# Fitting a minibinder to a Pseudomonas histidine kinase

A phenylalanine projects from a helix of the target, a Pseudomonas histidine kinase, with a proline just before it and a histidine just after. Around it lay a 68-residue minibinder, which was mutated one position at a time. All structures and binding effects described here were computed, and none was measured.

Target sequence: MHQFQVLIHQPRPFHQIVLHQAFNAQGVYSVRLTEDMPGTLACLNQERPVDVLVLDHDMPISSAQSLFRHLATEGAAQALLFVGQGKGNGPDLAREARKLGLWVLDELPWPMSTVALGKALGRLPAPIG

Starting binder: SAYEDLFDELFRILVANMPEFRNRRALFRRGFDKMYRQAARRAGGRASEAELLARVREEFEEPLRDQQ

Predicted starting complex, target first:
Amino acid sequence: MHQFQVLIHQPRPFHQIVLHQAFNAQGVYSVRLTEDMPGTLACLNQERPVDVLVLDHDMPISSAQSLFRHLATEGAAQALLFVGQGKGNGPDLAREARKLGLWVLDELPWPMSTVALGKALGRLPAPIG
Amino acid sequence: SAYEDLFDELFRILVANMPEFRNRRALFRRGFDKMYRQAARRAGGRASEAELLARVREEFEEPLRDQQ
């Protein structure tokens, strides 16, 4: 039985550590970590499709829009999970992703509940080997 | 030093909140050092060590401040 394939894009080290542990606490160990957009795109281009791509809800909109177009065109990730506060004065990143037909699995705040993460992951179909 | 003192304090707090990290001091140290370097880069040479360490503490607290 294969686990969910997770790619985490998180430039902030403490946030990245906590995210990684939260997935491990849910029994998800196939986790790749990236800290910048070029690394994230490289993983999406050179790897099999990702079940969940984890994004910072407060990431720059221009970077997010470029990434979303890539995902919508290539289908490189099944679902997106946004973690962070989001919804400042700028565009809602999750809404932008949905407008392009991307599946937003959930939007979770800091600090992130491991129970809420588990519920979000429960919405995914079982991975096929 | 203030740098090492803050690291020890934050690691103690981390383990208190996430006991599974008890044996992951080196992992946390790498994250701590990296956050300090990121803060220093962002400041462009305009911040004291004390100010940079305050920024590191601030960044640490956001993801770990849980509902009590």
């Amino acid at each position: 039985m294969h686990q969910f394939q997770v790619l985490i894009h998180q430039p902030r080290p403490f946030h990245q550590i906590v995210l990684h542990q939260a997935f491990n606490a849910q029994g998800v160990y196939s986790v790749r970590l990236t800290e910048d957009m070029p690394g994230t795109l490289a993983c999406l281009n050179q790897e099999r499709p990702v079940d969940v791509l984890v994004l910072d809800h407060d990431m720059p909109i221009s970077s997010a829009q470029s990434l979303f177009r890539h995902l919508a065109t290539e289908g490189a990730a099944q679902a997106l999970l946004f973690v962070g506060q989001g919804k400042g004065n700028g565009p809602d990143l999750a809404r932008e992703a949905r407008k392009l037909g991307l599946w937003v699995l959930d939007e979770l705040p800091w600090p992130m509940s491991t129970v809420a993460l588990g519920k979000a992951l429960g919405r995914l179909p079982a991975p096929i080997g | 030093s203030a740098y090492e003192d803050l690291f020890d304090e934050l690691f103690r707090i981390l383990v208190a909140n996430m006991p599974e990290f008890r044996n992951r001091r080196a992992l946390f140290r790498r994250g701590f050092d990296k956050m300090y370097r990121q803060a220093a880069r962002r400041a462009g040479g305009r911040a004291s060590e004390a100010e940079l360490l305050a920024r590191v503490r601030e960044e640490f607290e956001e993801p770990l401040r849980d509902q009590q």

In the starting model, the binder's second and third helices surrounded target Phe14, while the loop after its first helix lay against target Ile17, Val18 and Gln21. Target Arg12 and Glu35 formed salt bridges with the binder. Each step was built on and compared with the current lead, initially this design.

## Step 1: E59Q

The predicted outcome of E59Q was no real change in binding. Binder Glu59, in the third helix, had formed a salt bridge with target Arg12, whereas glutamine only grazed target Arg12, Phe14 and His15. That charge pair therefore seemed dispensable. The mutation was not kept.

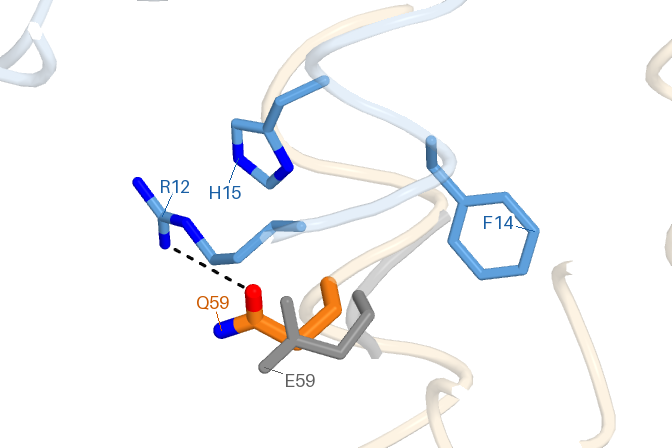
E59Q, with the old side chain in gray, the new one in orange, and target Arg12, Phe14 and His15 in blue. Dashes in these pictures mark polar contacts in a single prediction; some don't hold up in repeat predictions, and the text doesn't count them.

## Step 2: M35W

M35W strongly destabilized the modeled complex and was dropped. From the second helix, binder Met35 had rested against target Arg12, Pro13 and Phe14. With tryptophan, the binder could not be placed reliably. A flexible methionine probably followed this surface in a way that a broad, rigid indole could not.

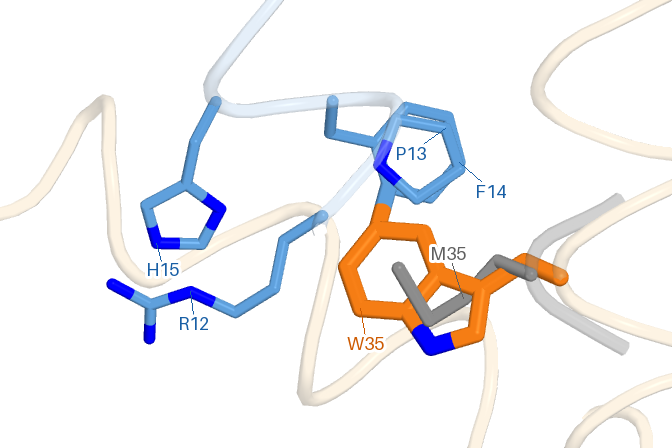
M35W beside target Arg12, Pro13, Phe14 and His15.

## Step 3: E20Y

E20Y was worth a look, because it impaired predicted binding. Glu20, in the binder's loop, had both touched target Gln21 and hydrogen-bonded to it. Tyrosine kept the contact but lost the bond, suggesting that the polar partnership mattered more than added surface. Glutamate stayed.

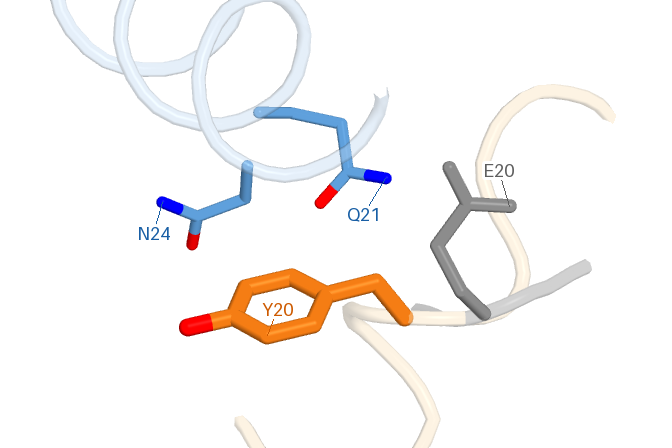
E20Y with target Gln21 and Asn24.

## Step 4: K34T

The K34T variant showed sharply reduced predicted binding and was discarded. Binder Lys34, in the second helix, had lain against target Pro13 and paired with target Glu35. The variant gave no trustworthy arrangement to inspect, but a short, neutral threonine could not have supplied that salt bridge.

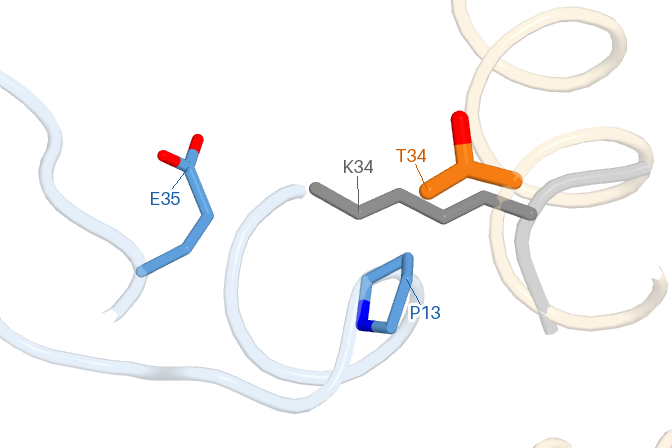
K34T with target Pro13 and Glu35.

## Step 5: F60R

The computed consequence of F60R was greatly weakened binding. Binder Phe60, in the third helix, had met the ring of target Phe14, and arginine left the docking uncertain. The likely cost was putting a charge into a nonpolar contact. The current lead stood.

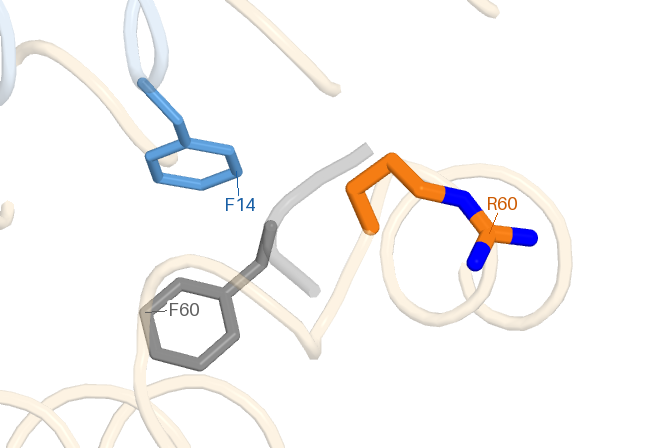
F60R near target Phe14, with the variant laid onto the earlier design's pose.

## Step 6: E62A

With E62A, modeled binding appeared severely diminished. Binder Glu62, also in the third helix, had formed a salt bridge with target Arg12, hydrogen-bonded to target His15, and leaned on that histidine and target Trp110. Alanine gave no dependable complex, plausibly because it removed both the reach and the polar group behind those interactions. It was rejected.

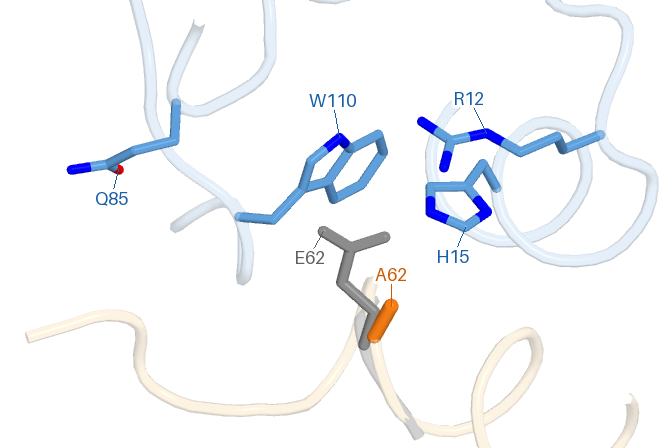
E62A among target Arg12, His15, Gln85 and Trp110.

## Step 7: F28H

F28H brought no real change in expected binding. Binder Phe28, in the second helix, had contacted target Phe14. Histidine found no steady partner, and binder Phe32 and Val56 lost touch with that ring too. The contacts did not explain why this cost so little. Phenylalanine was retained.

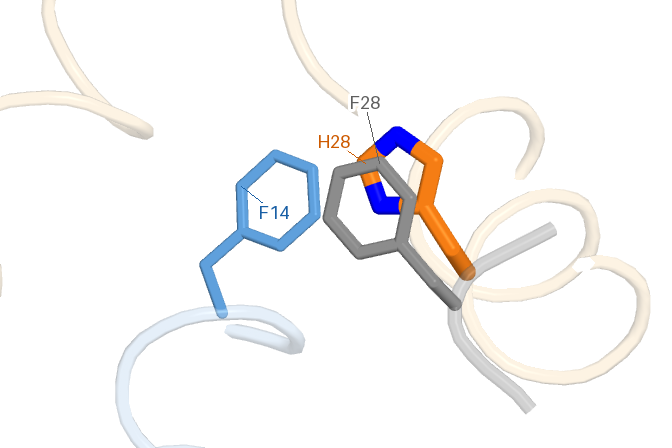
F28H beside target Phe14.

## Step 8: M18V

M18V heavily destabilized the predicted complex and was set aside. Met18, in the binder's loop, had reached target Val18 and Gln21. No convincing placement emerged for the variant, perhaps because a shorter side chain, branched close to the backbone, could not span the same gap.

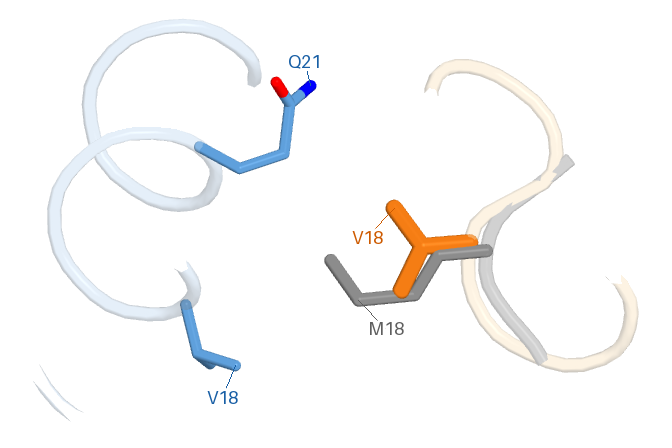
M18V near target Val18 and Gln21, with the variant laid onto the earlier design's pose.

## Step 9: F21N

F21N deserved a look, because it hardly moved predicted binding. The binder's loop residue Phe21 had covered target Ile17 and Gln21, which asparagine merely brushed, and binder Phe32 again lost contact with target Phe14. The loop apparently could manage without this ring, but the mutation was not carried forward.

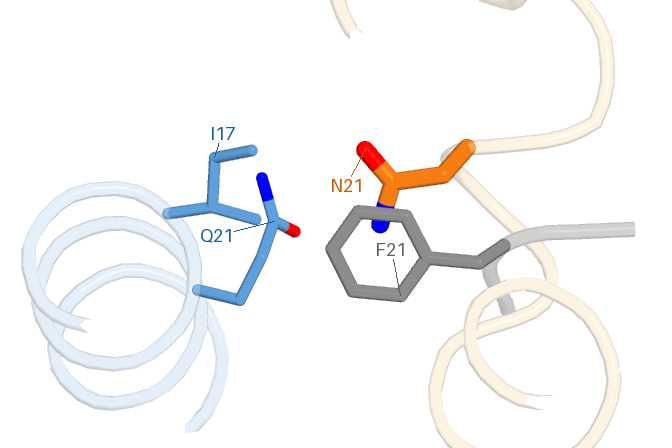
F21N with target Ile17 and Gln21.

## Step 10: F32W

The F32W variant showed much poorer computed binding and was dropped. Binder Phe32, in the second helix, had touched target Phe14, while tryptophan left no reliable binding mode. Since that contact had vanished harmlessly in steps 7 and 9, crowding by the larger ring seemed a likelier cause than loss of the contact.

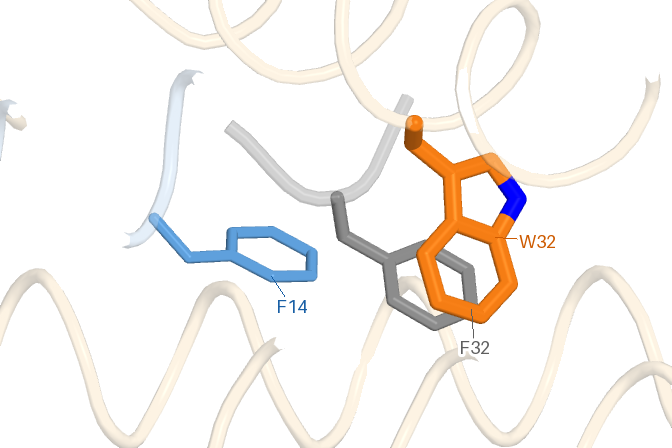
F32W beside target Phe14.

## Step 11: F60V

The predicted consequence of F60V was strengthened binding, and this variant became the current lead. Valine still met target Phe14 from the third helix, but its surroundings shifted. Binder Leu14 now reached target Phe14, binder Phe21 reached target Val18, and binder Arg24 hydrogen-bonded to target Asn24. Meanwhile, binder Phe32 and Val56 left target Phe14, and binder Glu62 lost its hydrogen bond to target His15.

Read alongside F60R, this suggested that the position needed nonpolar character more than a ring, and that a smaller side chain let the helices settle differently.

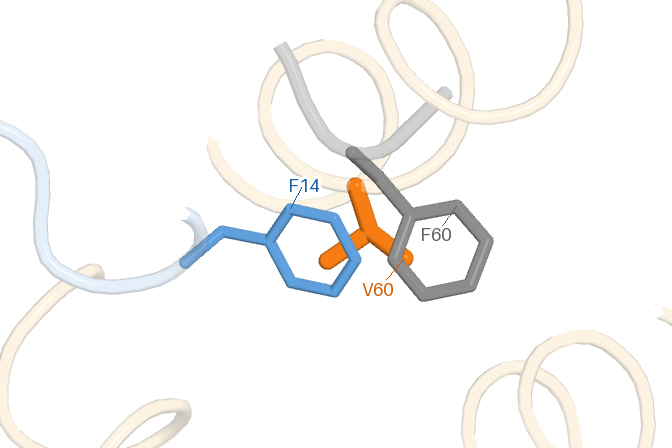
F60V beside target Phe14.

## Step 12: G31F

In the presence of G31F, modeled binding appeared greatly diminished. Binder Gly31, in the second helix, had only skimmed target Pro13 and Ile17. Phenylalanine could not be docked with confidence, probably because its ring exceeded the available space. The F60V design remained the current lead.

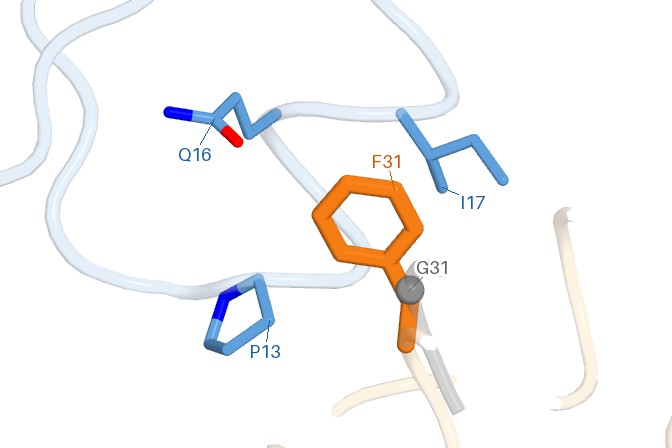
G31F facing target Pro13, Gln16 and Ile17.

## Step 13: K34I

The outcome of K34I was a large predicted loss of binding, and lysine stayed. In the current lead, binder Lys34 touched target Pro13, hydrogen-bonded to target Gln16 and paired with target Glu35. Isoleucine preserved only the proline contact. Hydrogen bonds from binder Arg24 to target Asn24 and from binder Gln38 to the backbone of target Pro11 also disappeared. Together with K34T, this pointed to a need for lysine's length and charged tip.

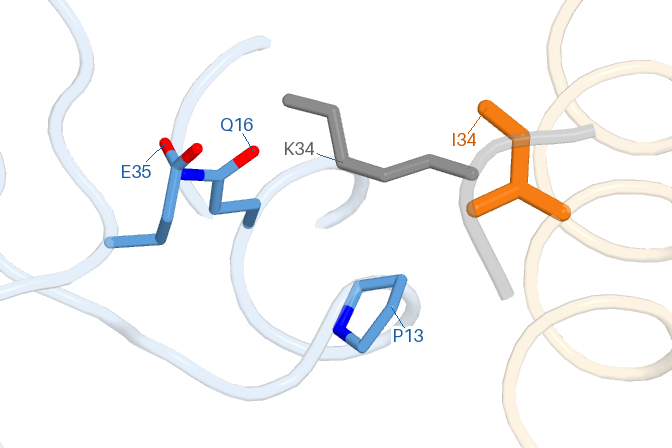
K34I with target Pro13, Gln16 and Glu35.

## Step 14: G31A

G31A greatly stabilized the modeled complex and joined F60V in the current lead. Alanine sat against target Pro13 and Ile17, which glycine had scarcely reached. Binder Glu59 gained contact with target His15, as did binder Pro63 with target Trp110. In exchange, binder Arg24 and Lys34 lost their hydrogen bonds to target Asn24 and Gln16, respectively, and binder Leu27 left target His20.

A methyl group probably filled a gap too tight for phenylalanine. Alanine also favors helix formation more than glycine does, which may have steadied the second helix.

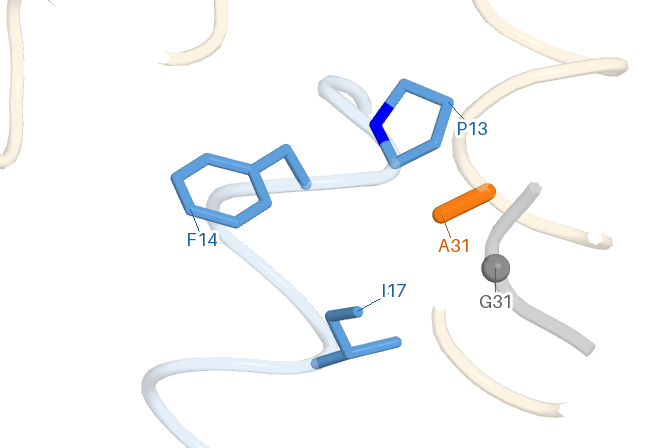
G31A facing target Pro13, Phe14 and Ile17.

## Step 15: E59D

E59D merited a look, because it left expected binding about where it was. Binder Glu59 now rested on target His15, and the shorter aspartate only grazed target Phe14 and His15, while binder Gln38 regained its hydrogen bond to the backbone of target Pro11. As with E59Q, the position seemed tolerant of a conservative change. The current lead was unchanged.

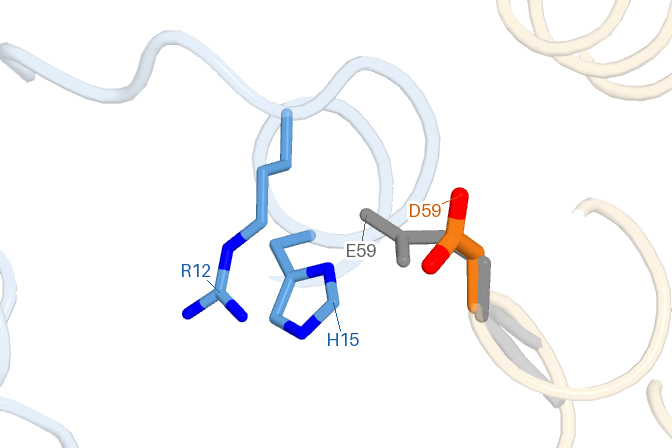
E59D with target Arg12 and His15.

## Step 16: L64K

The L64K variant showed drastically reduced predicted binding and was rejected. Binder Leu64, late in the third helix, had pressed against target Phe14, whereas lysine made no lasting contact. Binder Pro63 also left that ring, and binder Glu59 left target His15. A regained salt bridge between binder Glu62 and target Arg12 apparently could not make up for the lost packing.

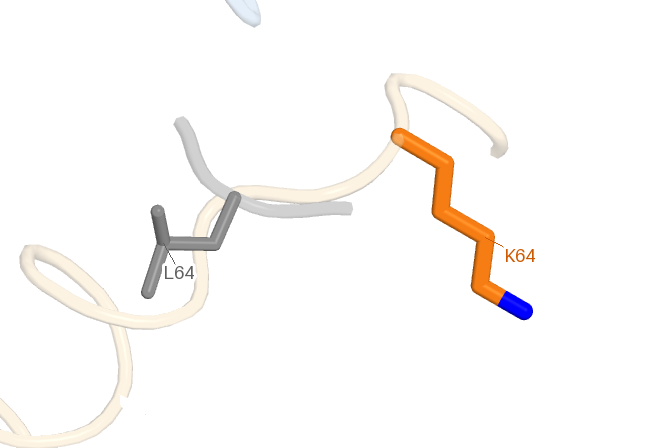
L64K, with the old binder laid onto the new pose and no target residue close enough to draw.

## The final design and what the target wants

The best design carried G31A and F60V. It was predicted to bind far better than the starting binder, through a confidently modeled interface.

Final binder: SAYEDLFDELFRILVANMPEFRNRRALFRRAFDKMYRQAARRAGGRASEAELLARVREEVEEPLRDQQ

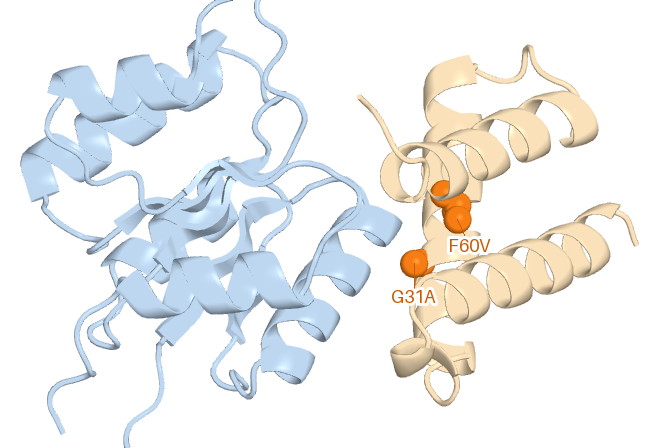
The final complex, with the target in pale blue, the binder in pale orange, and the G31A and F60V side chains as orange spheres.

The predictions favored a nonpolar collar around target Phe14, formed by binder Leu14, Phe28, Met35, Val60, Pro63 and Leu64. Size mattered: binder position 60 did best with a compact valine, and position 31 with an alanine against target Pro13 and Ile17. Flexible methionines at binder positions 18 and 35 outperformed the replacements tried.

At the rim, the models favored a long, positively charged side chain at binder position 34, opposite target Glu35. They also favored glutamate at binder positions 20 and 62, although both were tested only in the starting design and neither was a steady contact in the final one. Binder positions 21, 28 and 59 tolerated the polar substitutions tried. The changes to avoid, by these predictions, were larger rings at binder positions 31, 32 and 35, shorter neutral side chains at 34 and 62, and positive charge at 60 or 64, beside target Phe14.